Q: The target is an SaV-like protein from an uncultured Caudovirales phage: MSFFVKKAEPKEIKIPQRIRNLDRASLLQWFDNSIMSLGASFDKWRYHDGPIGEVDDAIIALNNIWEELQGRVDAHN
The starting binder is a nanobody, numbered sequentially along its chain: DVQLVESGGGLVQPGGSLRLSCAASGDSFGIYMMGWYRQAPGKQRELVATIAGSGSTIYADSVKGRFTISRDNAKNTVYLQMNSLRPEDTAVYYCNAARLRANLEPISYWGQGTLVTVSS
How does it sit?

A: It lies against a mostly helical surface. In CDR1, M33 rests against target Q29, W30 and N33, while S28 hydrogen-bonds to target K44 and E54. CDR2 makes hydrogen bonds to target Q29, D32 and N33. In CDR3, R99 forms a salt bridge with target D57, and L100 touches target W30. All structures and outcomes here are computed, with no experimental confirmation.

Q: Would A52->Y strengthen the binder's grip?

A: No, the predicted grip weakens sharply. This CDR2 alanine sits against target N33, and with tyrosine no reliable complex emerges. The ring probably needs more room than the site offers.

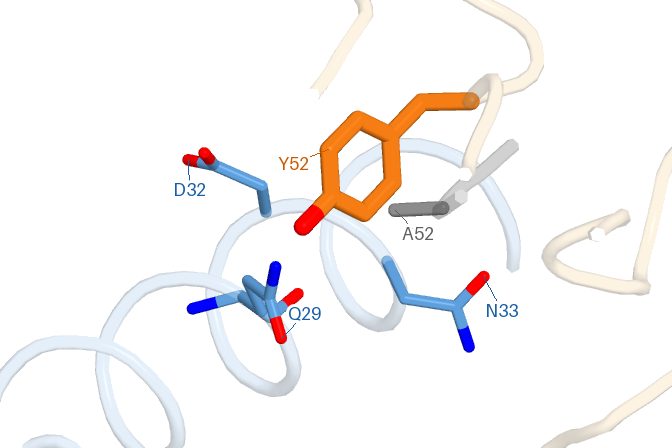
A52->Y near target Q29, D32 and N33, with the old side chain gray, the new one orange and target residues blue. Dashes in these pictures mark polar contacts in a single prediction; the text counts only contacts that most of the models share.

Q: Any binding benefit from M33->H?

A: None, it is a predicted liability. Histidine hydrogen-bonds to target Q29 and still touches W30, but loses methionine's contact with target N33. Binder I31 and S56 also lose hydrogen bonds. A flexible, nonpolar chain may fit better than a rigid, polar ring.

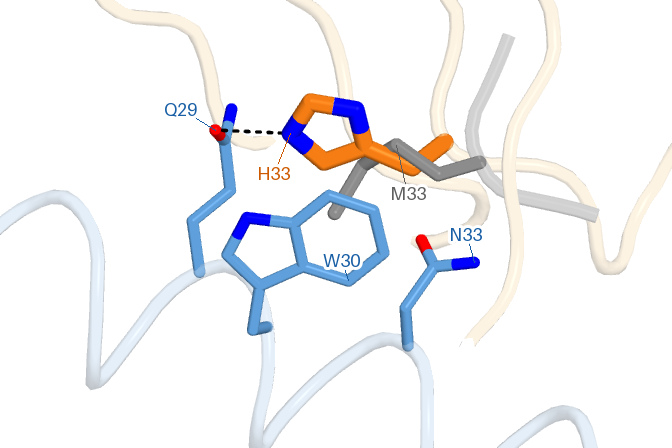
M33->H beside target Q29, W30 and N33.

Q: Can the A52->S mutant out-bind the incumbent, the best design so far?

A: No, the prediction is roughly a tie. Serine keeps the contact with target N33 and adds a hydrogen bond to target D32. It seems small enough to fit, but the bond brings no evident gain.

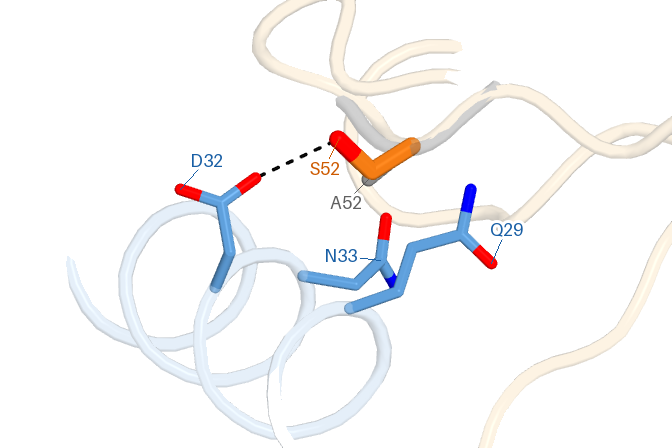
A52->S beside target Q29, D32 and N33.

Q: Does S56->E disrupt association with the target?

A: No, modelled association is essentially unaffected. This CDR2 position keeps its backbone bond to target Q29, but trades a hydrogen bond with target D32 for a nearby like charge. A new salt bridge between binder E105 and target R18 may compensate.

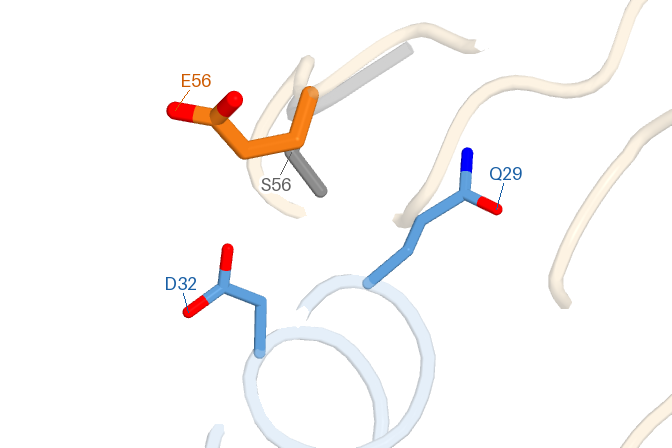
S56->E near target Q29 and D32.

Q: Should I expect M33->I/G53->N/T57->A/P106->I to leave binding intact, or change it?

A: Expect a change for the worse. I33 keeps methionine's partners, position 57 still only grazes target Q29, and I106 adds target W30 to its R18 contact. N53 touches target M36 but lacks glycine's backbone bond to target N33, and binder A52 and S56 lose contacts too. No single substitution can be blamed.

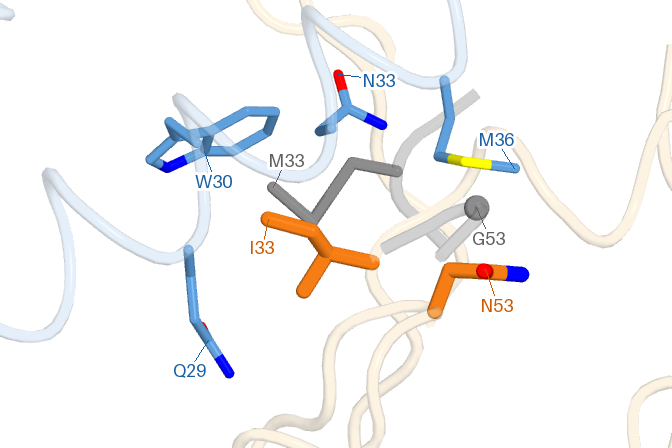
M33->I and G53->N with target Q29, W30, N33 and M36.

Q: Is S28->D/T50->Y/A52->T/R101->Y affinity-enhancing, affinity-reducing or neutral?

A: Strongly affinity-reducing in the prediction, with no dependable pose. R101 hardly reaches the target, but S28 hydrogen-bonds to target K44 and E54, and T50 to target Q29. Crowding at binder positions 50 and 52, or aspartate near target E54, could each contribute.

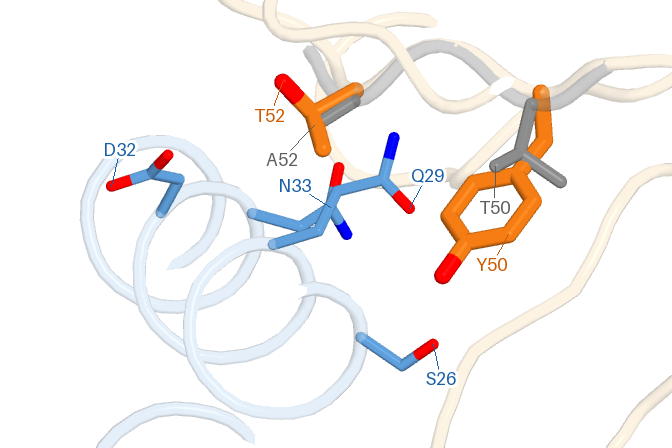
A52->T and T50->Y laid onto the earlier design's pose, with target S26, Q29, D32 and N33.

Q: Would L104->N strengthen the grip?

A: No, predicted binding stays about where it was. This CDR3 leucine touches target I15, P16, A61 and N64, with a backbone bond to R18. Asparagine keeps only the P16 contact and hydrogen-bonds to target N64, so leucine's packing appears replaceable.

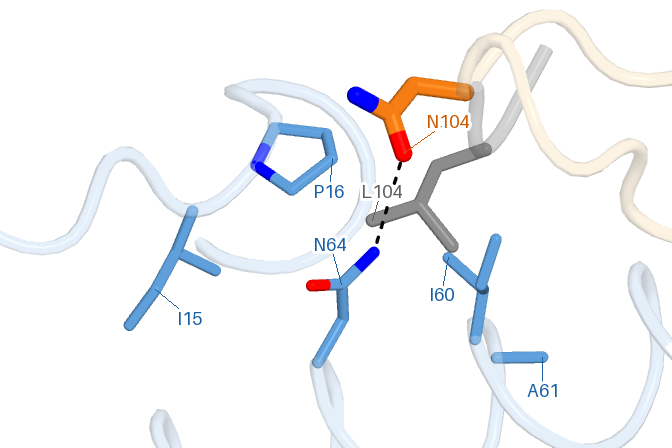
L104->N among target I15, P16, I60, A61 and N64.

Q: Any benefit from I31->L/L100->F/A102->D/L104->V?

A: Yes, a predicted benefit, and this mutant becomes the incumbent. L31 keeps isoleucine's contacts with target N33, S37 and E54. F100 reaches beyond target W30 to I19 and A61, and binder R101 settles against target D57. D102 retains the backbone bond to D57 despite their like charges, while V104 makes no stable contact. Fuller hydrophobic packing by F100 is a plausible cause, though it is not isolated.

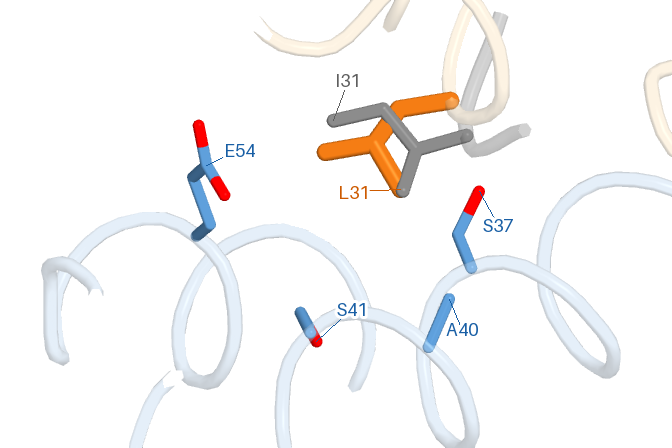
I31->L beside target S37, A40, S41 and E54.

Q: Can A52->V out-bind this incumbent?

A: No, it is predicted to fall far short. Valine touches target Q29 and D32 as well as N33, but binder G53 loses its backbone bond to N33, and S56 its bond to D32. With serine tolerated and tyrosine not, the likely lesson is that even modest extra bulk displaces CDR2.

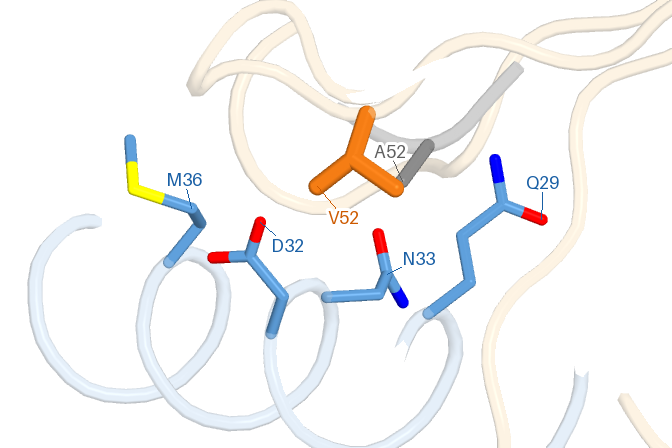
A52->V among target Q29, D32, N33 and M36.

Q: Does Y32->I/S56->G/T57->N/I58->T disrupt association?

A: Yes, modelled association is severely disrupted, leaving no trustworthy pose. Binder Y32 and T57 only brush the target, but S56 hydrogen-bonds to target Q29 and D32, and I58 covers target A25, S26 and Q29. Shrinking I58 or loosening the loop with glycine might matter, but the effects cannot be separated.

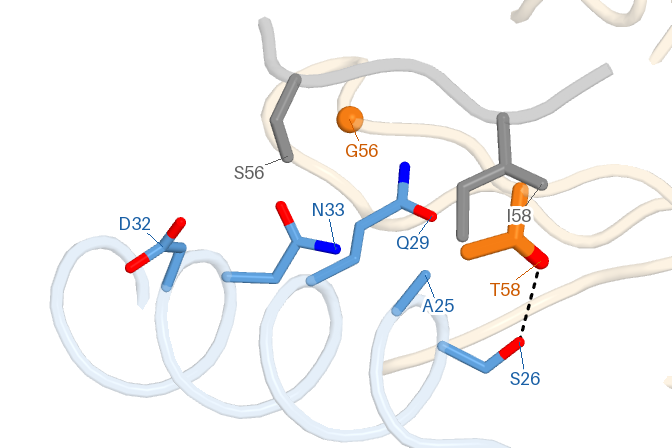
I58->T and S56->G with target A25, S26, Q29, D32 and N33.

Q: Should I expect M33->K to leave binding intact, or change it?

A: Expect it to become much worse, with no convincing complex. Lysine is long and flexible like methionine, but would bring a charge into the contact with target Q29, W30 and N33. Together with histidine, it suggests a preference for nonpolar chemistry here.

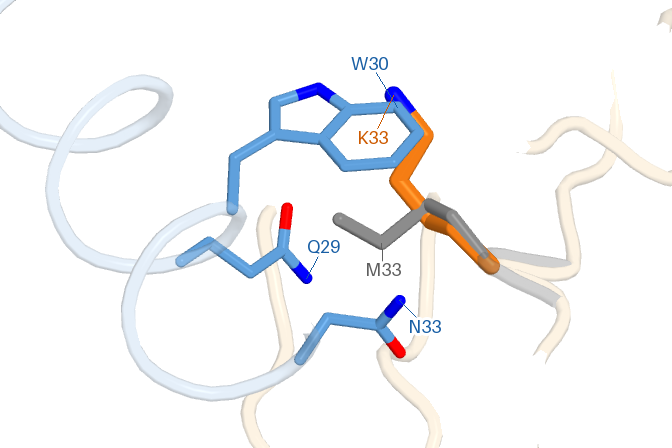
M33->K laid onto the earlier design's pose, with target Q29, W30 and N33.

Q: How would you classify R99->K?

A: As affinity-reducing in the prediction. The charge stays, but the salt bridge moves from target D57 to E54. Arginine's longer reach and broad guanidinium group may hold D57 in a way lysine cannot.

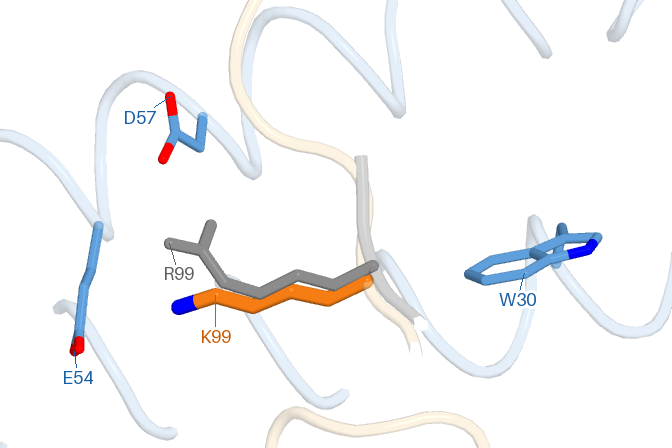
R99->K near target W30, E54 and D57.

Q: Would S28->A/M33->I/A98->K/D102->L strengthen the grip?

A: No, the predicted grip is far weaker, and the binder finds no reliable placement. Alanine cannot make S28's side-chain hydrogen bonds to target K44 and E54. Binder M33 and A98 both touch target W30, where branching or charge could be costly. Leucine would remove the like charge near target D57, but any benefit is hidden in the combination.

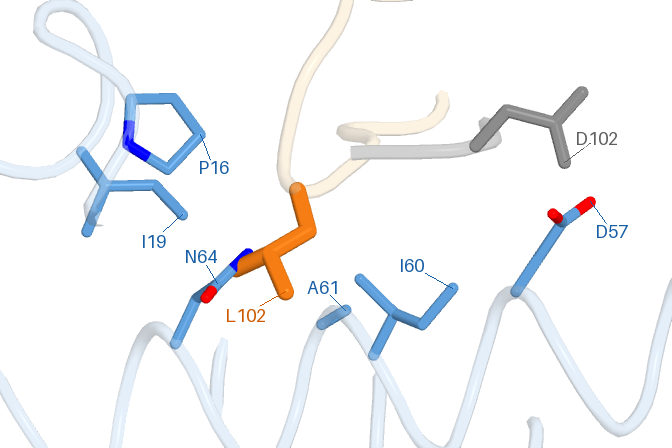
D102->L laid onto the earlier design's pose, with target P16, I19, D57, I60, A61 and N64.

Q: Any benefit from L31->I/M33->I/R101->S/P106->E?

A: None, it is a large predicted liability. I31 keeps only the backbone bond to target N33, S101 lets go of target D57, and E106 moves from target R18 to W30. Binder S28 and T50 each lose a hydrogen bond. I33 retains its partners, yet every mutant carrying it so far fares worse, making it a suspect without proving it responsible.

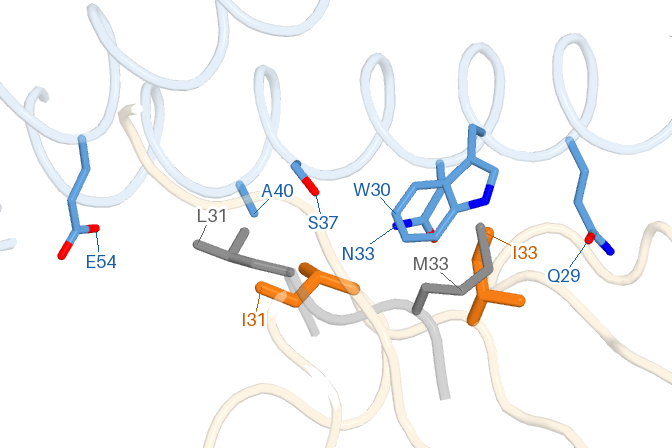
L31->I and M33->I with target Q29, W30, N33, S37, A40 and E54.

Q: Can T50->F out-bind the incumbent?

A: No, it falls far short in the prediction, without a credible pose. Threonine hydrogen-bonds to target Q29, while phenylalanine has no hydroxyl and is much larger. The earlier tyrosine mutant also loses its pose, which is consistent with crowding.

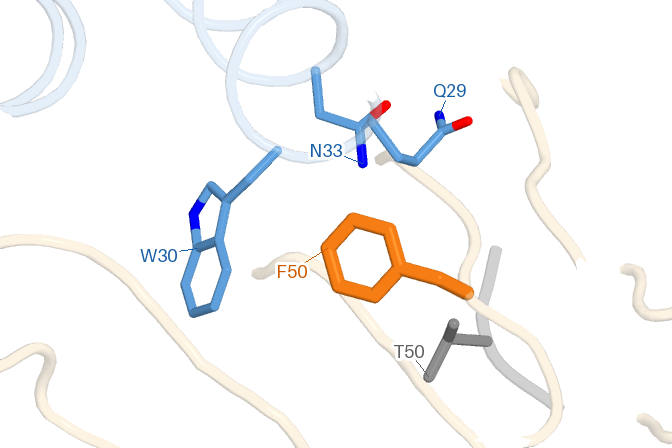
T50->F beside target Q29, W30 and N33.

Q: Does G53->N disrupt association?

A: No, modelled association improves, and this becomes the incumbent. Asparagine keeps glycine's backbone bond to target N33, adds hydrogen bonds to that residue's backbone and to target S37, and nestles against N33 and M36. This apparently outweighs the loss of binder S56's bond to target D32. In the earlier combination N53 makes none of these bonds, so its value probably depends on the rest of the binder.

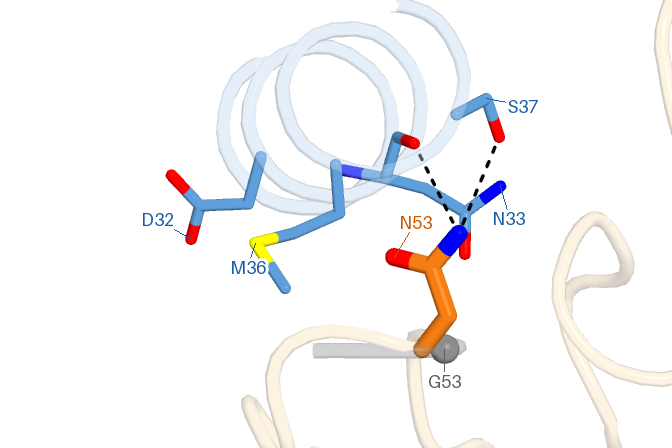
G53->N among target D32, N33, M36 and S37.

Q: Should I expect P106->I to leave binding intact, or change it?

A: Expect a change for the better, so it is carried forward. Isoleucine touches target R18 as proline does, and the differences lie nearby. Binder V104 now meets target P16 and I19 and makes a backbone bond to R18, while binder N103 releases target I60 and N64. Removing proline's backbone constraint may let CDR3 settle differently.

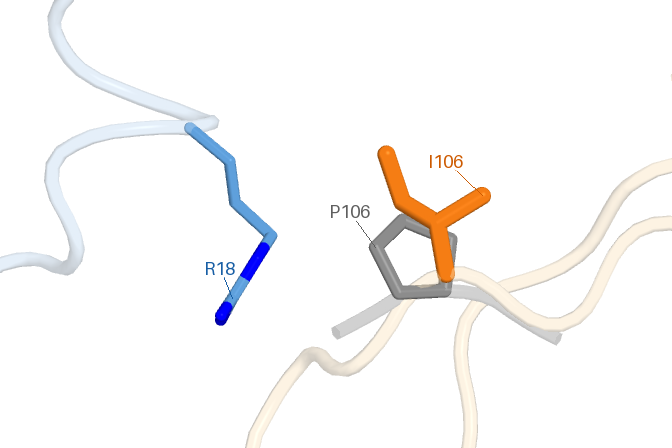
P106->I beside target R18.

Q: Which design is best overall?

A: The one carrying I31->L/G53->N/L100->F/A102->D/L104->V/P106->I. Its interface is confidently modelled, and its predicted binding is far better than the start's.
Its sequence is: DVQLVESGGGLVQPGGSLRLSCAASGDSFGLYMMGWYRQAPGKQRELVATIANSGSTIYADSVKGRFTISRDNAKNTVYLQMNSLRPEDTAVYYCNAARFRDNVEIISYWGQGTLVTVSS

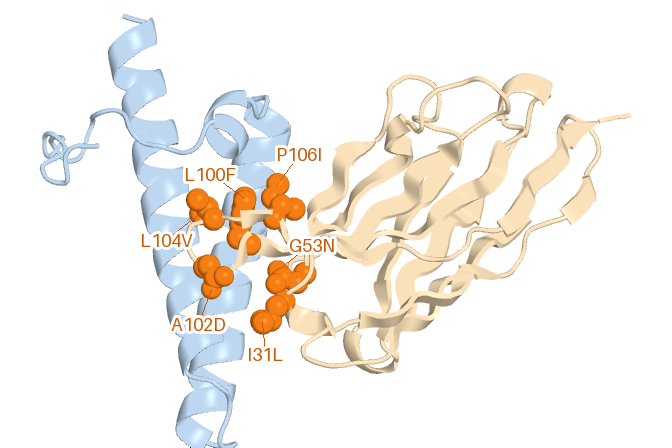
The final complex, with the target pale blue, the binder pale orange and side chains that differ from the start as orange spheres.

Q: What does this target want from a binder?

A: Around target Q29, W30 and N33, the predictions favor a close fit: nonpolar methionine at binder 33, threonine at 50, and a small alanine or serine at 52. At binder 53, they favor asparagine bonding to target N33 and S37, and at 99, arginine paired with target D57.

The best model also places hydrophobic F100 against target W30 and A61, V104 near target P16 and I19, and I106 against target R18. It keeps S28's hydrogen bonds and the packing of L31 and I58. Of these, only I106 is supported by a single substitution, and position 104 also tolerates asparagine.

The predictions argue against bulk at binder 52, an aromatic ring at 50, histidine or lysine at 33, and lysine at 99. They also caution against valuing a new contact on its own, since it can come at the cost of hydrogen bonds nearby.